The target is a cupin type-2 domain-containing protein from Halobacteria. Its binding site combines β-strands, which offer several hydrophobic side chains, with glycine-rich loops and the very end of the chain.

Target sequence: MEKLSVDDVESDGMGAADRRGLSEPLNTSDLAINYYHLQPGEGFSGGLHAHMDQEELFFVIDGEATFELPDETVTVGEREAIRFAPGEFQRGSNESDSDLTALALGAPRDSEDVRVPQPCPEGDSDDMRIRFGEGEMTLVCPECGTELEG

The starting design was a 65-residue minibinder with two helices and a short tail: RSREEMRKMFAEIAERFERKLRELIEKIKNSDDEDEKEELREKLRRLMKFYALFQRFRENGFFFV

The predicted pose of the binder on its target:
Amino acid sequence: MEKLSVDDVESDGMGAADRRGLSEPLNTSDLAINYYHLQPGEGFSGGLHAHMDQEELFFVIDGEATFELPDETVTVGEREAIRFAPGEFQRGSNESDSDLTALALGAPRDSEDVRVPQPCPEGDSDDMRIRFGEGEMTLVCPECGTELEG
Amino acid sequence: RSREEMRKMFAEIAERFERKLRELIEKIKNSDDEDEKEELREKLRRLMKFYALFQRFRENGFFFV
């Protein structure tokens, strides 16, 4: 049994947003859990993306989140939750005038197949997989293996 | 994976993007072939879009793990 206070977890500093990873200090095996404190204009992610191998859930503690989907926009307010099934594209942000606090959850804990809505140059897929390796970020077509290097 | 290791990895990726951008700009400046220049400009536009995507994810959290 592990217990923590979010106030005792340092922001991980990987962006402008206050994001705190809870999975490691709670020693979770199956759950990804992050705490977010987003000022107006900040986002949960940099852009529209989908996890092909992970479901995601956002729970708003205080404030209002805005989720951009391919064909609509959805707002999620205090004490509300939104779930994205594997393969659903979304981009979450704070488009309000007030601070937003929220939990982001994912299962399984790790996601290794993240897609962006970049079409394959050969026309074989409407999305590309993000790959990191050897000091590079590349996009890889999930169908034909065509790569777009950065 | 520690936060320090991830920051170092993303800094190395950013440096690589920036180096590739500088190299493409130099190749465009030094080319005397307009068809080659246009091909290089298209590569530059694509690379700039990739770097913008990387920076947005880096600034706003790339992965939830």

All structures and binding outcomes described here were computed by a model, and none was measured. Each step made one or more mutations in the reference, meaning the best binder so far, and was compared with it.

At the outset, the binder's first helix laid F10, I13 and F17 against a patch around target F132 and M137, while R16 formed a salt bridge with target E136. The second helix set F50 against target L139 and L148, and F57 against the loop carrying target G46 and G47.

The first step, N60→Y, left predicted binding essentially unchanged. At the end of helix 2, the asparagine had rested on target S45 and G46. The larger tyrosine also reached target G43, but the extra contact brought no clear benefit, and the starting design remained the reference.

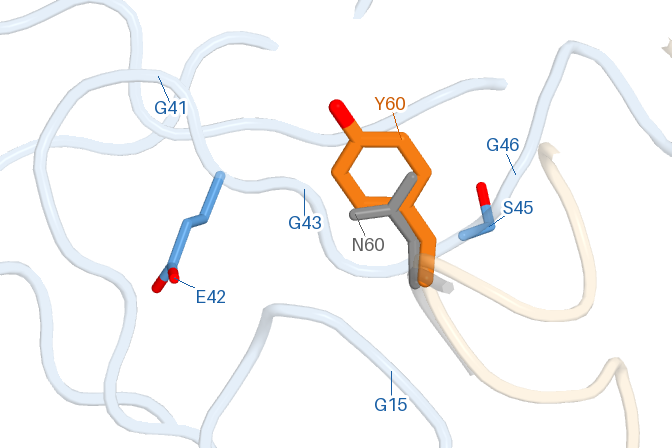
N60→Y near target G43, S45 and G46, with the old side chain in gray, the new one in orange and target residues in blue. Dashes in these pictures mark polar contacts in a single prediction; some don't hold up in repeat predictions, and the text doesn't count them.

With F62→Y, predicted binding was again about the same. This tail residue left target I130 and F132 for target M14, apparently trading one hydrophobic contact for another of similar worth. The mutation was not kept.

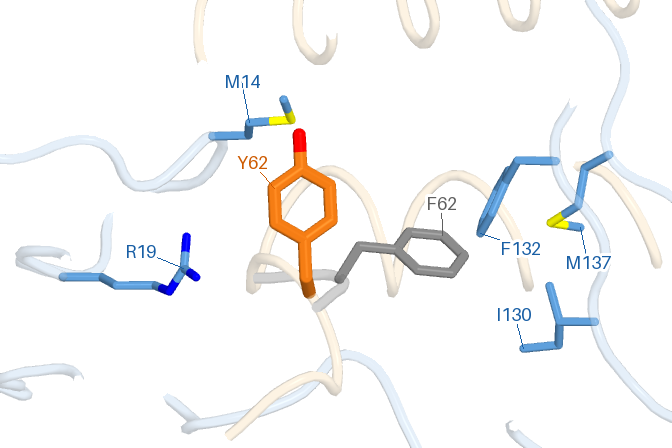
F62→Y among target M14, I130 and F132.

Pairing L47→M with R56→H reduced predicted binding. These helix 2 residues had touched target G150 and G46, respectively. The variant could not be placed reliably on the target, so there were no new contacts to show which mutation mattered.

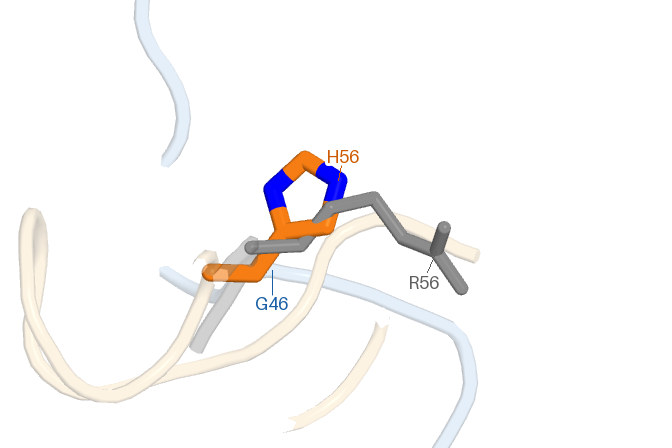
R56→H beside target G46, with the variant overlaid on the earlier pose.

F57→T, N60→D and F64→Y together made little difference to predicted binding. The binder shifted, and position 57 moved from target G46, G47, H49 and V116 to target F132. Binder D60 held on to target S45, while Y64 in the tail settled against target R19. This alternative arrangement was not carried forward.

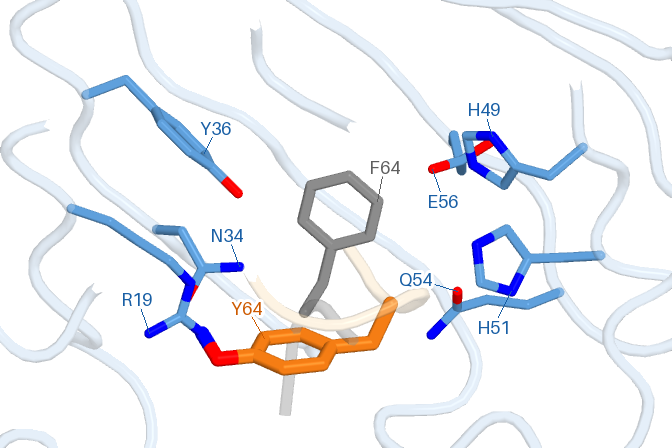
F64→Y with target R19, N34, H49 and H51.

Predicted binding was reduced by F54→T. From helix 2, the phenylalanine had lain against target F132 and M137, and with threonine there was no dependable pose. A small, polar side chain probably could not cover that greasy patch as the ring had.

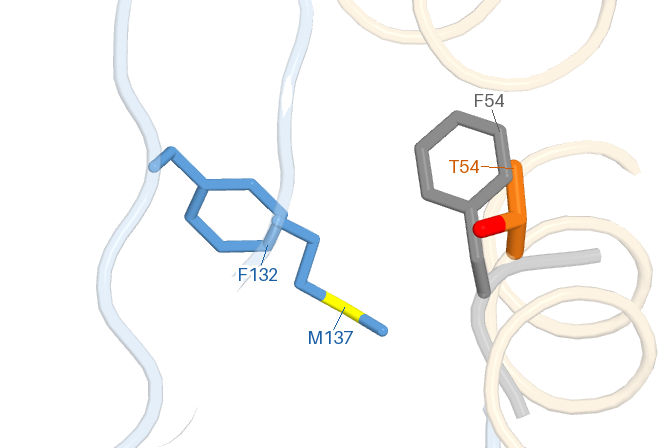
F54→T next to target F132 and M137.

K20→H improved predicted binding. Like the lysine, this helix 1 histidine leaned on the target's terminal G150 and hydrogen-bonded to its backbone. Elsewhere, binder F54 lost touch with target F132, so the contacts did not explain the gain, though a less flexible side chain may be cheaper to hold in place. The H20 design became the reference.

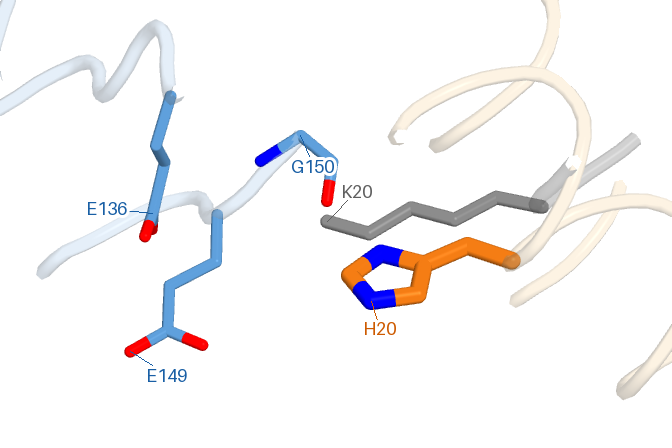
K20→H near target E136, E149 and G150.

The combination of E12→Y, F57→R and E59→M sharply reduced predicted binding. Binder E12, in helix 1, had only grazed target G135, whereas F57 had covered target G46, G47 and V116, and E59 had shared a backbone hydrogen bond with target A16. No trustworthy pose emerged. Putting a charge where the ring had been was a plausible cause, but it was not tested alone.

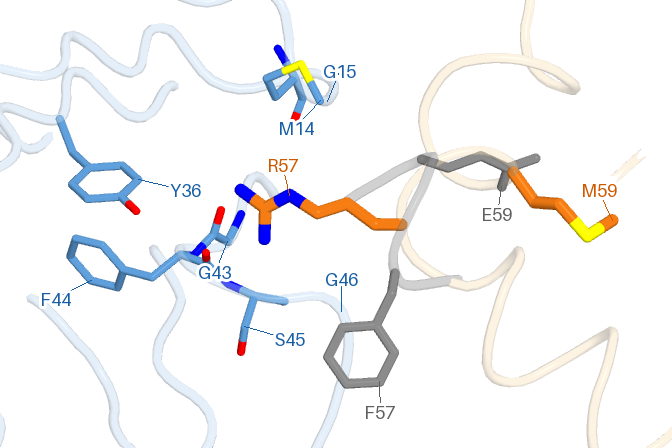
F57→R and E59→M overlaid on the earlier pose, near target M14, G15, S45 and G46.

Next came M6→W and F63→P, and predicted binding improved. In helix 1, tryptophan kept the methionine's contact with target M14. In the tail, F63 had been touching target H49, H51, V114, I130 and F132, of which proline retained only H49. Binder R46 also picked up target P121. A broader side chain at position 6 or a stiffer tail could have helped, and both mutations entered the reference.

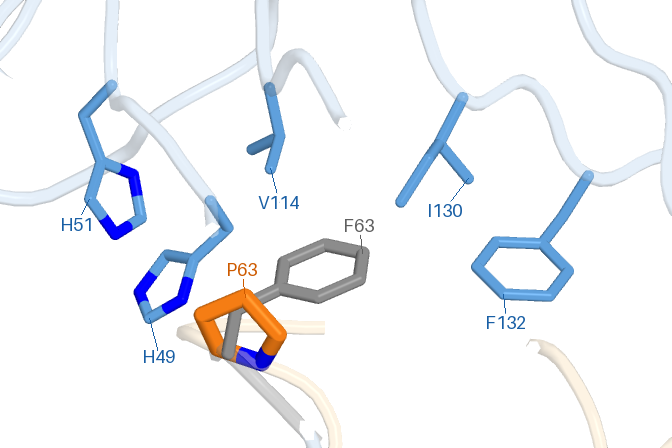
F63→P among target H49, H51, V114, I130 and F132.

Predicted binding was greatly reduced with R56→T, F57→Q and N60→L, all in helix 2. The binder moved, bringing T56 onto target S45 and G46 and L60 onto target A104. Glutamine gave up the ring's contacts and merely brushed target F132. Binder W6 and H20 also lost their packing on target M14 and G150, suggesting that the disturbance spread along the interface.

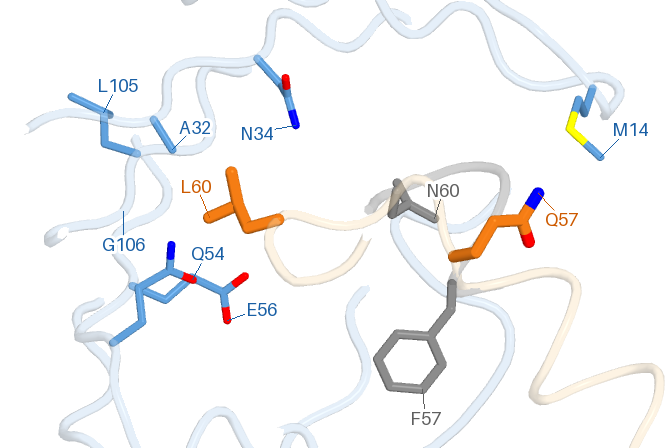
N60→L and F57→Q near target M14, A32, N34 and L105, with the old binder overlaid on the new pose.

R3→N with F57→R also reduced predicted binding steeply. At the start of helix 1, R3 had hydrogen-bonded to the backbone of target S11, which a shorter asparagine might not reach. The variant had no reliable placement. Both designs containing F57→R had fared badly, which cast suspicion on that mutation without isolating it.

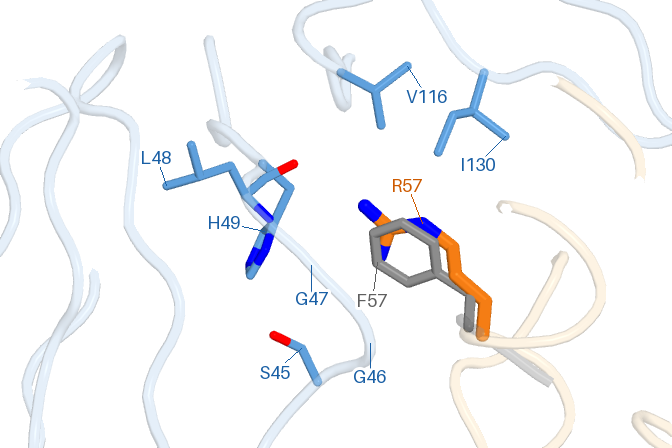
F57→R overlaid on the earlier pose, beside target G46, G47 and V116.

After F50→Q, F57→Y and V65→I, predicted binding was much reduced. Binder F50 had nestled among target M137, T138, L139, L148, E149 and G150, and glutamine replaced all of that with a hydrogen bond to the backbone of target G150. Binder Y57 lacked the old contact with target V116, and position 65 exchanged target M14 for a backbone hydrogen bond to target R19. Losing the broad packing at position 50 probably contributed.

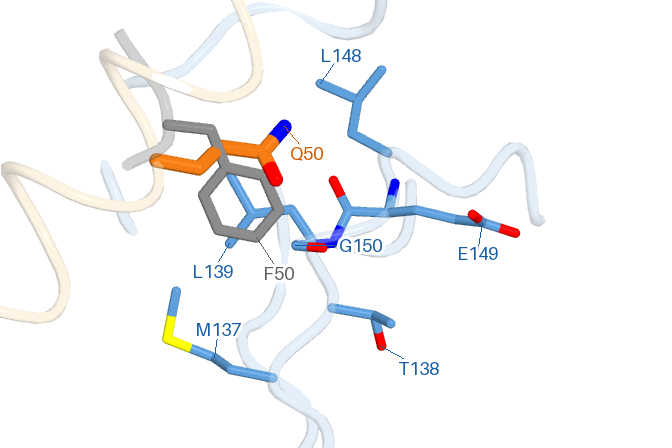
F50→Q with target M137, L139, L148 and G150.

A large reduction in predicted binding followed R16→Q, F17→H and F57→Y. These mutations removed the charge that paired with target E136 and made two rings more polar, one facing target G150 and the other target G46, G47 and V116. With no credible pose, their effects could not be separated.

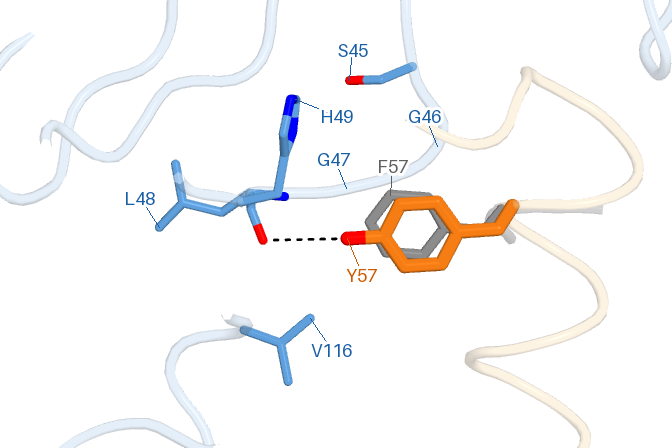
F57→Y beside target G46, G47, L48 and V116.

Predicted binding stayed about level with R46→D, F64→L and V65→N. Position 46 in helix 2 let go of target P121. In the tail, L64 gained packing on target F132 and a backbone hydrogen bond to target R19, while position 65 left target M14 to touch target A32 and hydrogen-bond to target Q54. Gains and losses may have cancelled, and the reference stood.

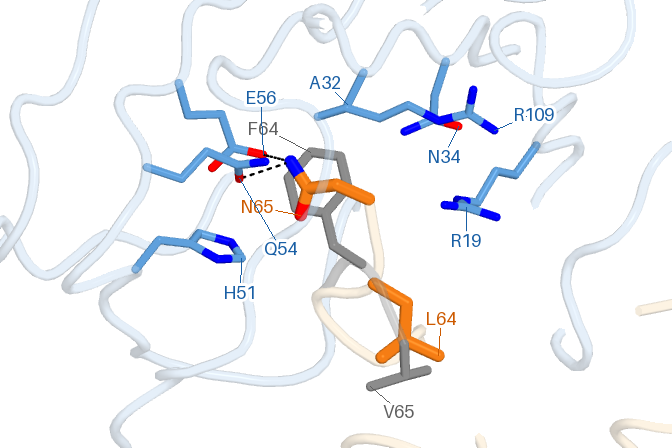
F64→L and V65→N near target R19, A32, N34 and Q54.

M9→E left predicted binding practically unchanged and was not kept. The methionine in helix 1 had only skimmed target F132, and glutamate sat just as loosely by target G133, E134 and G135, as might be expected at the rim of an interface.

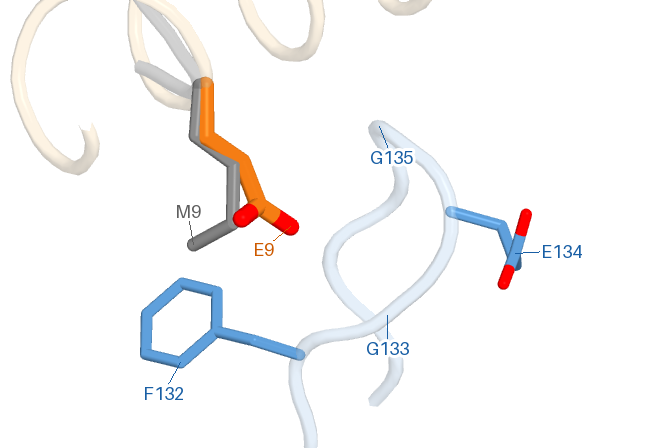
M9→E alongside target F132, G133, E134 and G135.

With W6→K, L53→M and V65→N, predicted binding improved. Lysine still lay against target M14, presumably through its hydrocarbon stem. In helix 2, the flexible methionine kept leucine's contact with target V116 and added target L139. Binder N65 touched target A32 and hydrogen-bonded to target N34, in place of valine's contact with target M14. No single mutation could take the credit, and all three passed into the reference.

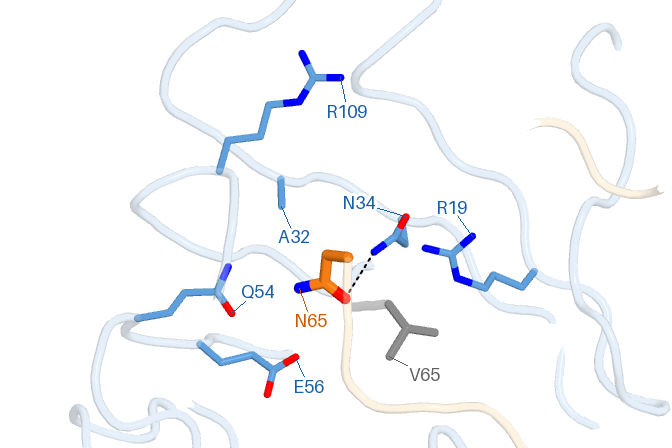
V65→N near target A32, N34 and Q54, with the old binder overlaid on the new pose.

R16→K, G61→L and F64→V strongly reduced predicted binding. In the reference, R16 paired with target E136, G61 made a backbone hydrogen bond with target G46, and F64 lay against target V114, I130 and F132. The variant found no convincing pose. Lysine preserved the charge, but leucine may have blocked a turn that glycine allowed, and valine may have been too short to replace the ring.

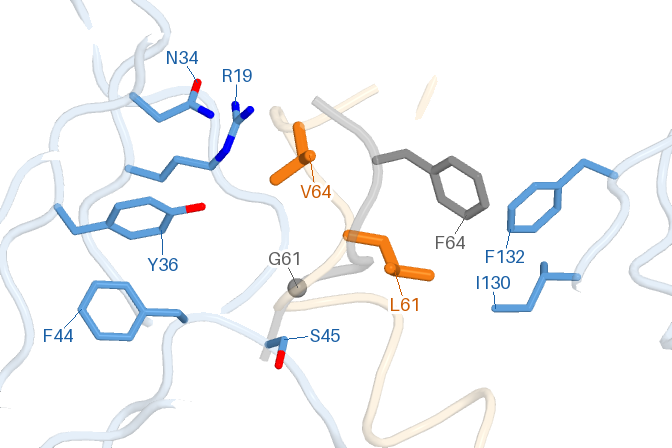
F64→V and G61→L overlaid on the earlier pose, near target F44, S45, I130 and F132.

Introducing tyrosines through F57→Y, N60→Y and F64→Y left predicted binding greatly reduced. Binder Y57 kept the old packing and added hydrogen bonds to the backbone of target G47 and L48, while Y60 stayed peripheral. Binder Y64 gained a backbone hydrogen bond to target R19 but lost target I130, and H20 lost its packing on target G150. These modest changes did not readily explain so large a drop.

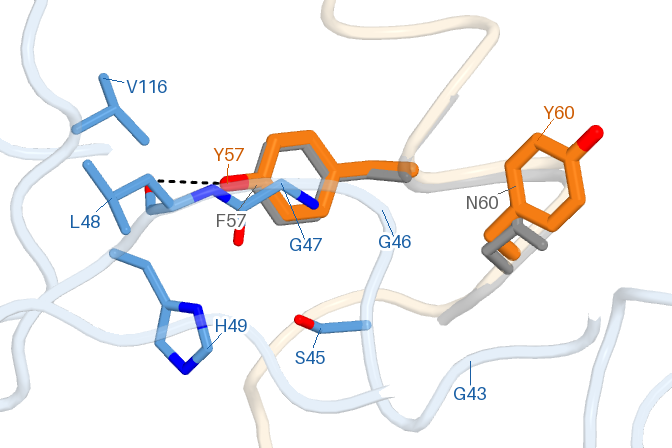
F57→Y and N60→Y along target G43, S45, G46, G47 and L48.

Predicted binding was also heavily reduced by R7→M, R58→L and N65→R. Position 7 in helix 1 still touched target M14, and position 58 in helix 2 remained marginal. Arginine at position 65 abandoned target A32 and N34 for a backbone hydrogen bond to target R19, and binder K6 and H20 lost packing. The long side chain may have fitted poorly at the tail's tip, though the other mutations could have mattered too.

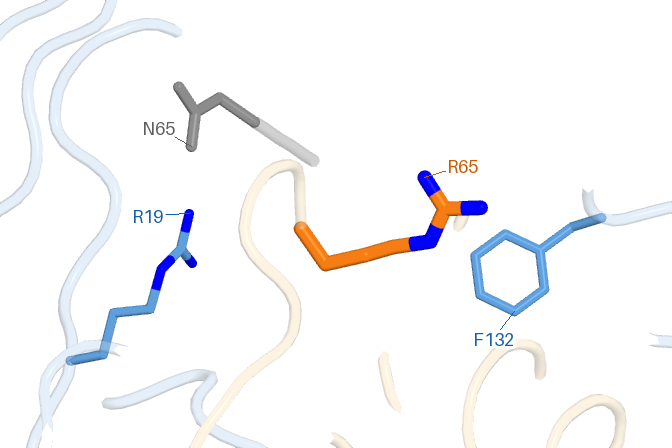
N65→R near target R19 and F132, with the old binder overlaid on the new pose.

On its own, I13→R sharply reduced predicted binding. The helix 1 isoleucine had fitted against target F132, G135 and E136. Arginine made a salt bridge with target E136 and a hydrogen bond to the backbone of target G150, but gave up target F132 and G135. Binder R16 also stopped packing against target E136. The new polar contacts apparently could not repay the lost hydrophobic fit.

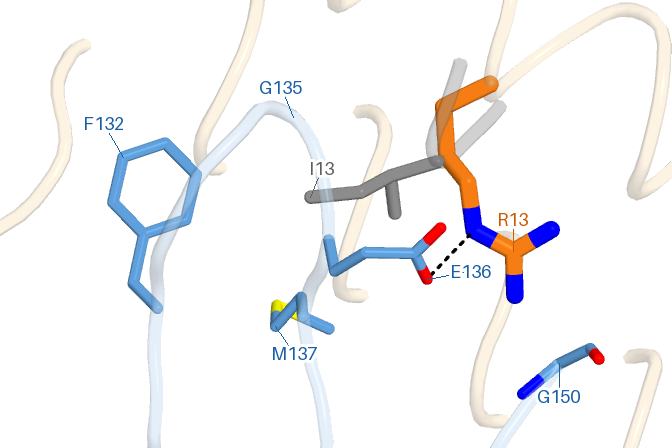
I13→R among target F132, G135, E136 and G150.

The best design overall came from the fifteenth step, and its predicted binding was greatly improved over the start, with a confidently modelled interface. Its net mutations were M6→K, K20→H, L53→M, F63→P and V65→N.

Final sequence: RSREEKRKMFAEIAERFERHLRELIEKIKNSDDEDEKEELREKLRRLMKFYAMFQRFRENGFPFN

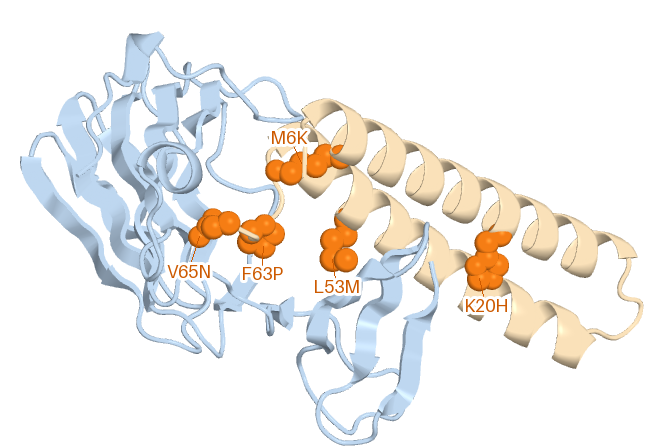
The final complex, with the target in pale blue, the binder in pale orange and side chains that differ from the start as orange spheres.

For this target, the predictions favored a hydrophobic face over the strands: binder F10 and I13 on target F132, F54 on target M137, and F50 and M53 around target L139. The clearest evidence came from I13 and F54, where a lone charged or polar replacement reduced predicted binding. Phenylalanine was the safest choice at binder position 57, against the target's glycine loop. Threonine was tolerated there in a shifted pose, but every combination containing arginine, glutamine or tyrosine at that position did far worse.

Around that core, the predictions favored histidine at binder position 20 against the target's terminal G150, the only gain traced to a single mutation. With less certainty, they supported keeping R16 opposite target E136, and a tail with G61, P63, a sizeable hydrophobic residue at 64 and a small polar one at 65. Binder positions 9, 60 and 62 each accepted a lone mutation with little effect. The main thing to avoid was trading hydrophobic packing for extra hydrogen bonds or salt bridges in the core.